# Fitting a nanobody to a Dcp1-like decapping protein

How do you cover a patch of aromatic rings when its neighbours carry charges of both signs? That was the problem posed by this site on a Dcp1-like decapping protein from Ordospora. Tryptophans and tyrosines offered greasy surfaces, while nearby lysines, arginine and glutamates needed water or polar partners.

The target sequence: MNDRESQVLRSAIESMDSLLDEIEYVANFTCVYHYGGDKWLKMNVEGTFVMYRRKNMPLIVIRVLNRKSLDDFVFELSEETKLGMGESLMTLSNGEGGIYGLWFKSSEYPKEIMNHLKKEQFIVEHNPVDKSDLHE

The starting nanobody: QVQLAETGGGLVQPGGARTLSCAASESVDDFVLAGWYRQAPGKPRELVAEIYSSGDTDYGDSLKGRFTISRDNAANTVNLQMNNLAPEDTALYYCNAQRLSILSASEYWGQGTQVTVSS

Predicted complex (target, then binder):
Amino acid sequence: MNDRESQVLRSAIESMDSLLDEIEYVANFTCVYHYGGDKWLKMNVEGTFVMYRRKNMPLIVIRVLNRKSLDDFVFELSEETKLGMGESLMTLSNGEGGIYGLWFKSSEYPKEIMNHLKKEQFIVEHNPVDKSDLHE
Amino acid sequence: QVQLAETGGGLVQPGGARTLSCAASESVDDFVLAGWYRQAPGKPRELVAEIYSSGDTDYGDSLKGRFTISRDNAANTVNLQMNNLAPEDTALYYCNAQRLSILSASEYWGQGTQVTVSS
């Protein structure tokens, strides 16, 4: 991302969240899904993935800048957050509201996001989906 | 495991048209992304067209207008309509799809169908 694109992105995030401290990670495109208990259900949310740090709690926010409507996806990380990683899919849960899935075009994005969060010592990786519900 | 099978390849005269079809073993409506790629001898594989679950489409450079991707839920196929074919369109055409499982997005490829444009 060049300097002008970064400044535009920062300004956009600041307009929506005045406590923006630092943008931690950006991916050009993600699609948001909600888990319906037996399959993923597409939400009307897709666009730029932004993970940023705030000056106050919650310290880490994931926002998807929605290209389909004005309603962005906003997910605030906390001690209760469970994060999982599969190929091209990152899963998120805060316990209430169910489980969200962020699909990316390549497997590198979930890996880079999770590595970034681990480097900041924010999370211990926990998959929000119980492995006993999986078919191999 | 999703299985993808391409049909519709073959020999075509310059200026001709051809429709490629990708039959899937799972519902095409469940693909987060499906698409067509091609690879000519000695060249890297390149995107031809892709269609998202939303119905939005993207095309490889200079292919929009001549090529059209679509989903046919009734036939359970992902189709590529190719018009005004030229020798540079000669390639092995691959179907590709991604489907979400509970922990991951899995990517699947077909075996490919050859399209040859020659006089």

Numbering runs sequentially along each chain, without an antibody scheme. Every structure and binding effect here was computed, and none was measured. A script chose the mutations, making each mutant from the best design so far, the incumbent. Mutated residues always belong to the binder.

## L33→I and A105→I

This pair was predicted to impair binding. In the incumbent, CDR1's L33 rested against target W103, while CDR3's A105 touched target S88 and shared a backbone hydrogen bond with E87. The mutant could not be placed reliably. Isoleucine branches close to the backbone and may have crowded either spot.

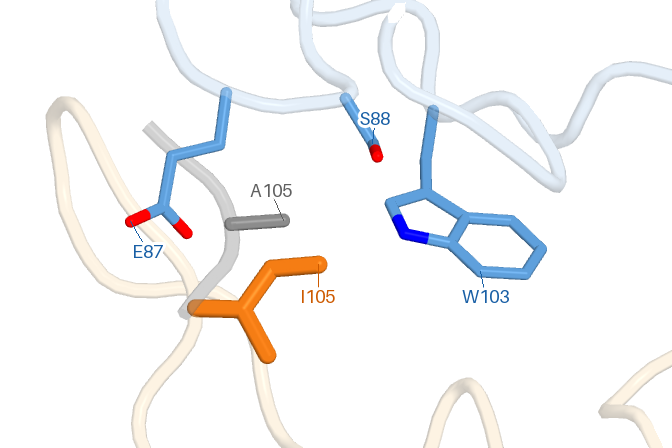
A105→I near target E87, S88 and W103, with the old side chain gray, the new one orange and target residues blue. Each close-up shows one of several predicted models, with close polar atoms joined by dashes; a bond that most other predictions lack is treated as absent in the text.

## L100→G

Predicted affinity was lower. L100, in CDR3, had nestled among target Y33, W40, L89 and W103. The mutant had no dependable placement, but glycine presumably emptied that hydrophobic hollow and loosened the loop.

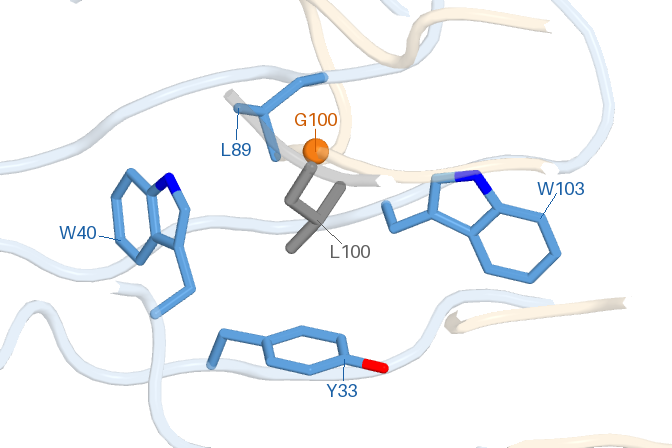
L100→G overlaid on the earlier pose, with target Y33, W40, L89 and W103.

## D30→Y, L33→I and A105→G

This mutant was expected to be a weaker binder. It removed the CDR1 carboxylate that paired with target K39, reshaped a contact with target W103 and deleted the methyl group near target S88. Its position was uncertain, and although L33→I had now appeared in both losing combinations, it had never been tested alone.

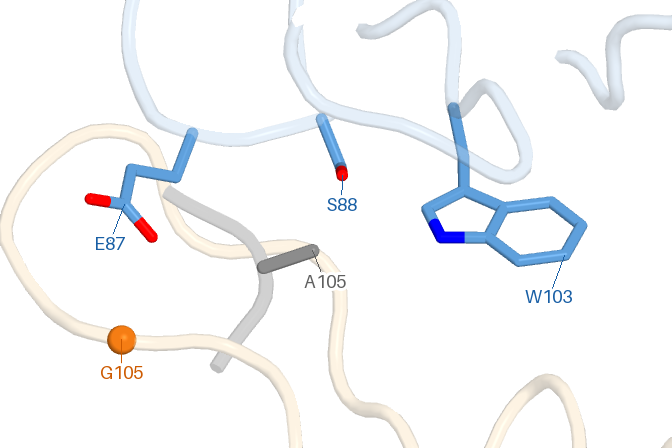
A105→G overlaid on the earlier pose, with target E87, S88 and W103.

## I102→L

Moving a branch on this CDR3 side chain was predicted to be helpful. Isoleucine had touched target Y35, V129 and L134, whereas leucine kept only Y35, so the contacts did not explain the gain. Perhaps the loop accommodated leucine more comfortably. This mutant became the incumbent.

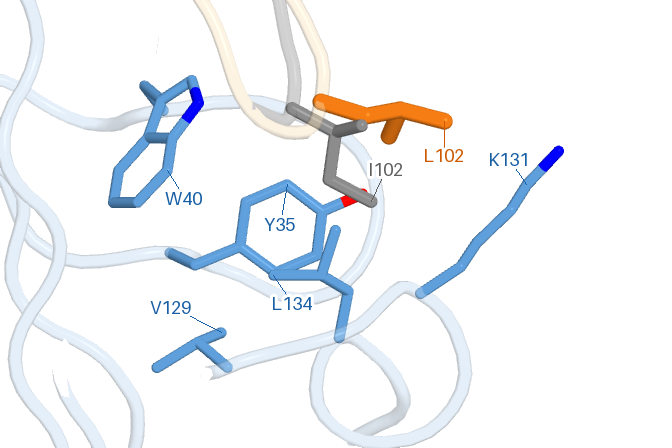
I102→L with target Y35, W40, V129, K131 and L134.

## D30→L and S54→N

Together these were predicted to be very harmful. Leucine could not replace the salt bridge from binder D30 to target K39, and asparagine enlarged a CDR2 serine that had only grazed target E46 and K68. With no trustworthy model of the complex, the cause stayed open.

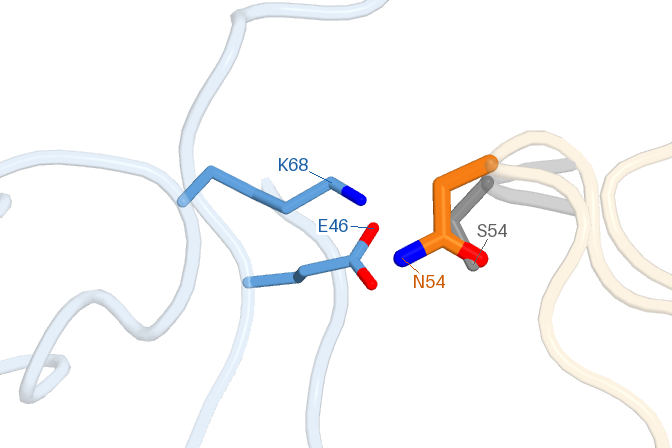
S54→N overlaid on the earlier pose, with target E46 and K68.

## L33→W and S54→R

By the model, this mutant was far less likely to bind, and its orientation was unresolved. Tryptophan may have been too bulky where leucine had met target W103. Arginine might have paired with target E46, but would also have brought positive charge toward target K68.

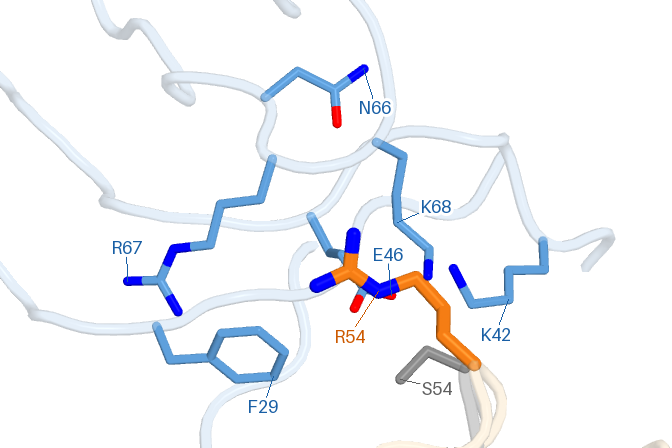
S54→R overlaid on the earlier pose, with target F29, K42, E46, N66, R67 and K68.

## S54→Y and S104→Y

Predicted affinity was much lower. CDR3's S104 had lain against target G86, hydrogen-bonded to its backbone, while binder S54 skimmed target E46 and K68. No convincing arrangement emerged, so it was only an inference that one or both rings lacked room.

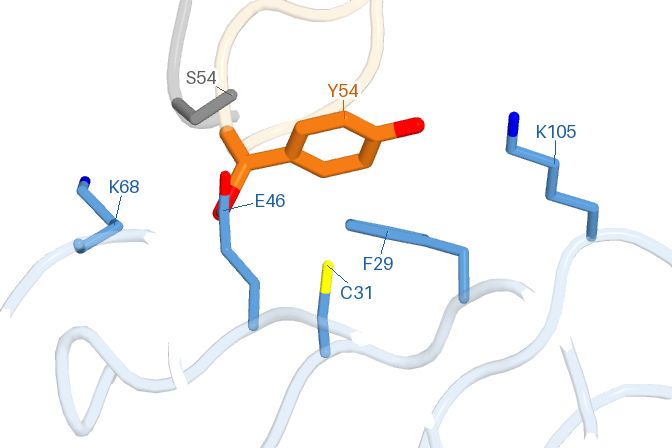
S54→Y with target F29, C31, E46, K68 and K105.

## D56→S, Q98→H and S104→T

This trio was predicted to improve binding greatly, and became the incumbent. CDR2's D56 had sat near target E46, negative beside negative, and serine replaced that repulsion with a hydrogen bond. In CDR3, H98 stayed against target W103 but lost glutamine's hydrogen bonds to it and to S88. T104 preserved serine's contact and hydrogen bond with target G86, while binder Y52 lost its packing against target K105.

Relief of the repulsion was an attractive explanation, although no mutant separated the three changes.

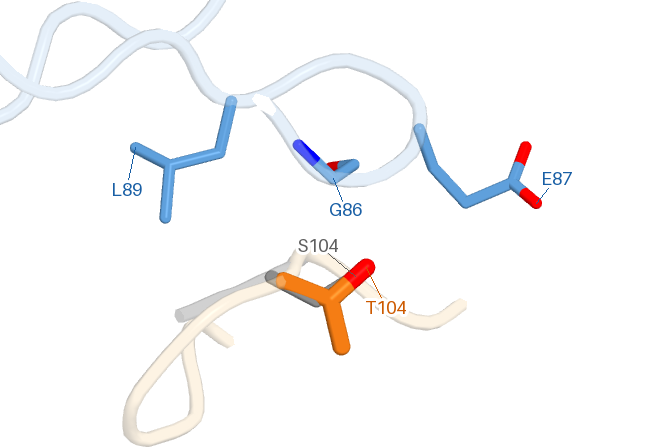
S104→T with target G86, E87 and L89.

## L103→W

This CDR3 mutation was predicted to be harmless, but no help. Leucine had brushed target M85, G86, L89 and V129, and tryptophan settled against target V129, K131 and L134. Closer contact here evidently bought little, and the incumbent stayed.

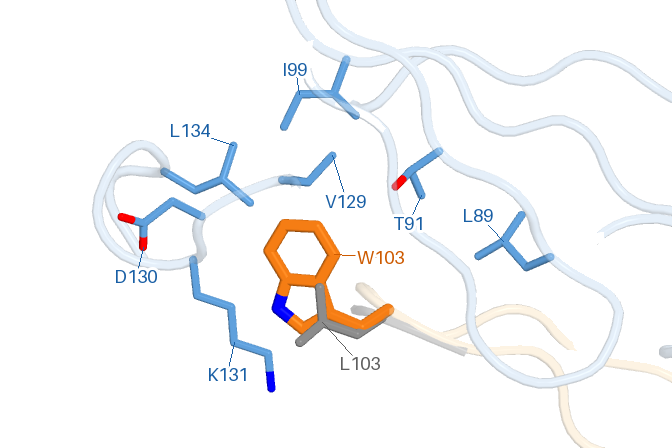
L103→W with target L89, T91, I99, V129, D130, K131 and L134.

## L33→A and L103→T

The mutant was expected to be a stronger binder, and both mutations were carried forward. A33 still reached target W103, and T103, like leucine, made only glancing contacts.

Notice what happened elsewhere. Binder D58 gained salt bridges to target R67 and K105, and binder Y52 regained its packing against K105. Meanwhile, binder D30 lost target K39 and binder L100 lost target L89. Trimming the side chains may have let the nanobody settle differently, though neither mutation could take sole credit.

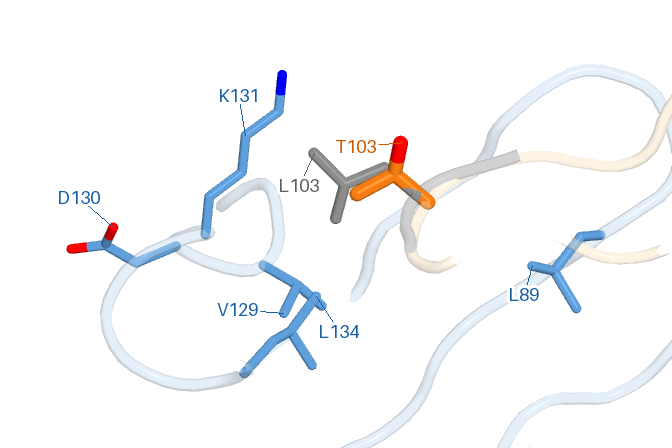
L103→T with target L89, V129, D130, K131 and L134.

## F31→L

Predicted affinity was essentially unchanged. Neither phenylalanine nor leucine at this CDR1 position made lasting contact with the target, which plausibly explained the indifference. The incumbent kept F31.

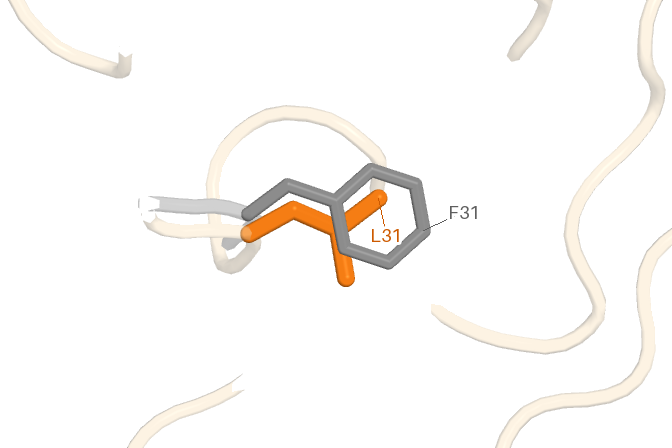
F31→L, with no target residue close enough to be drawn.

## V32→I and S101→T

These small additions were predicted to impair binding severely. CDR1's I32 touched target Y33 and W103, as valine had, and CDR3's T101 kept the backbone hydrogen bond to target W40. However, binder L100 lost target W103 and picked up L89, suggesting that added bulk had disturbed the central packing.

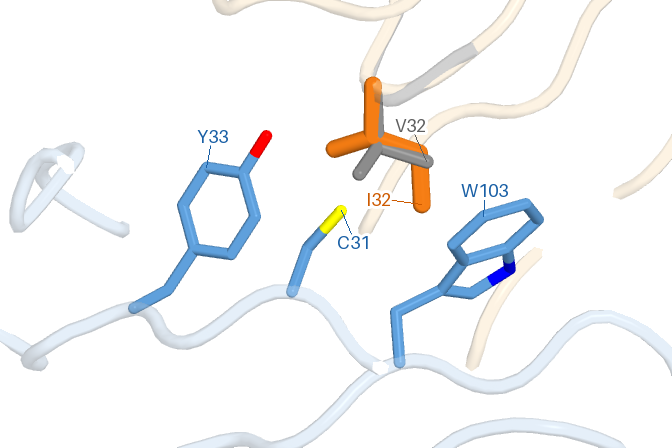
V32→I with target C31, Y33 and W103.

## V32→L

On its own, this mutation was predicted to be very harmful. Leucine still met target Y33 and W103, but binder L100 again traded W103 for L89. Binder A105 gained a backbone hydrogen bond to target S88 and contact with L89, apparently without compensating. Here position 32 was isolated, and one extra carbon seemed enough to upset its neighbours' fit.

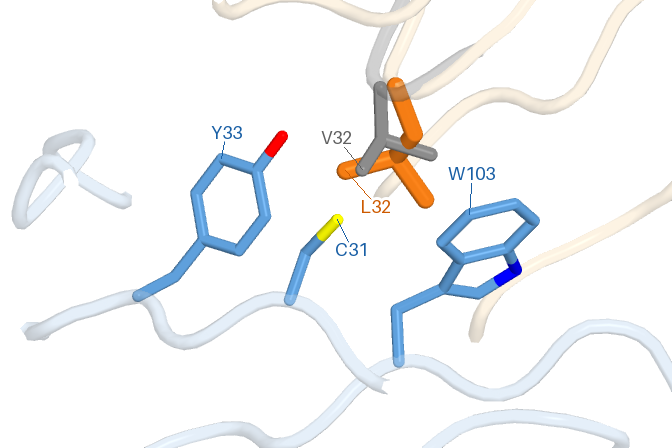
V32→L with target C31, Y33 and W103.

## V32→M and Y52→L

This mutant was much less likely to bind, by the model. Methionine kept target Y33 but lost W103. In CDR2, leucine retained tyrosine's contacts with target F29 and W103 but gave up both packing and hydrogen bonding with K105. Binder D58 also lost target R67, while binder L100 gained target L89. Either mutation could have done the damage.

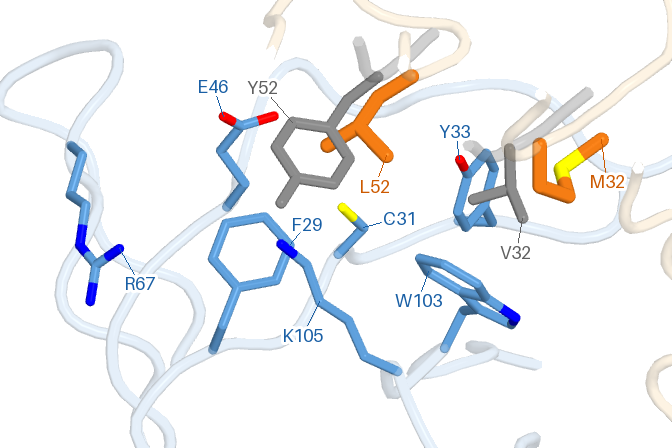
Y52→L and V32→M with target F29, C31, Y33, E46, R67, W103 and K105.

## V32→L and S56→E

A far weaker binder was expected from this pair, which the model could not seat reliably. Binder S56 had hydrogen-bonded to target E46 and K68, and glutamate probably restored the repulsion with E46. But V32→L had already been very costly alone, so glutamate's share was unknown.

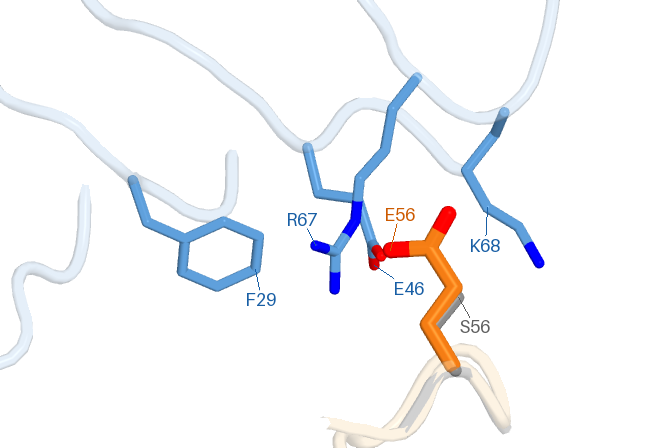
S56→E overlaid on the earlier pose, with target F29, E46, R67 and K68.

## S53→G

Removing this CDR2 side chain was predicted to improve binding, and the mutation was kept. Serine had hydrogen-bonded to target Y33 and leaned against K42, whereas glycine hydrogen-bonded to K42 through its backbone. Binder Y52 gained contact with target C31, although framework R71 came near the like-charged target K42. Glycine may have allowed a closer approach that outweighed those costs.

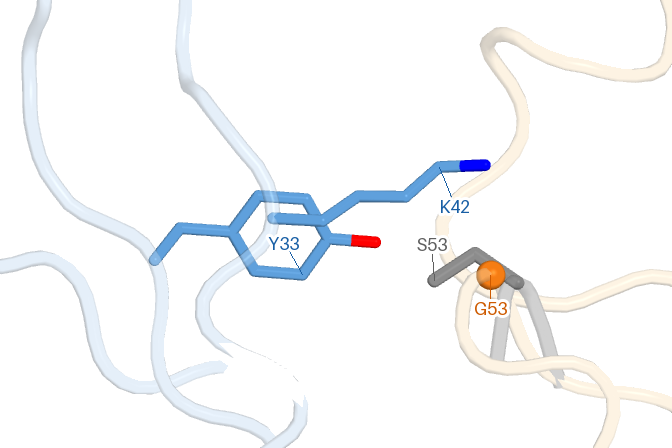
S53→G with target Y33 and K42.

## What this target wanted

That mutant was the best overall, with a confidently modelled interface and much higher predicted affinity than the start. It carried L33→A, S53→G, D56→S, Q98→H, I102→L, L103→T and S104→T.

Its sequence: QVQLAETGGGLVQPGGARTLSCAASESVDDFVAAGWYRQAPGKPRELVAEIYGSGSTDYGDSLKGRFTISRDNAANTVNLQMNNLAPEDTALYYCNAHRLSLTTASEYWGQGTQVTVSS

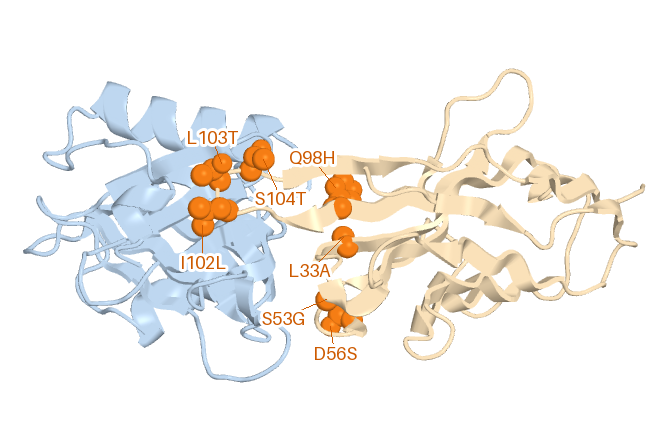
The whole final complex, with the target pale blue, the binder pale orange and side chains differing from the start as orange spheres.

The predictions favored a closely fitted hydrophobic centre, with binder V32, A33, Y52, H98 and L100 gathered around target W103. Single mutations supported valine over leucine at binder position 32, leucine over glycine at 100, and leucine over isoleucine at 102, beside target Y35.

Around that centre, they favored small or charge-matched residues. Binder G53 and D29 engaged target K42, binder S54 and S56 lay by target E46 and K68, and binder E50 and D58 paired with target K105, D58 also reaching R67. In CDR3, S101 hydrogen-bonded to target W40, and T104 and A105 to the backbone of target G86. Several of these residues were never varied, or were varied only in combination.

The clearest thing to avoid was extra bulk at binder position 32. More tentatively, the predictions argued against larger residues at 54, an acid at 56 and losing the tyrosine at 52. At this site, a side chain's fit with its neighbours appeared to matter more than how much of the target it touched.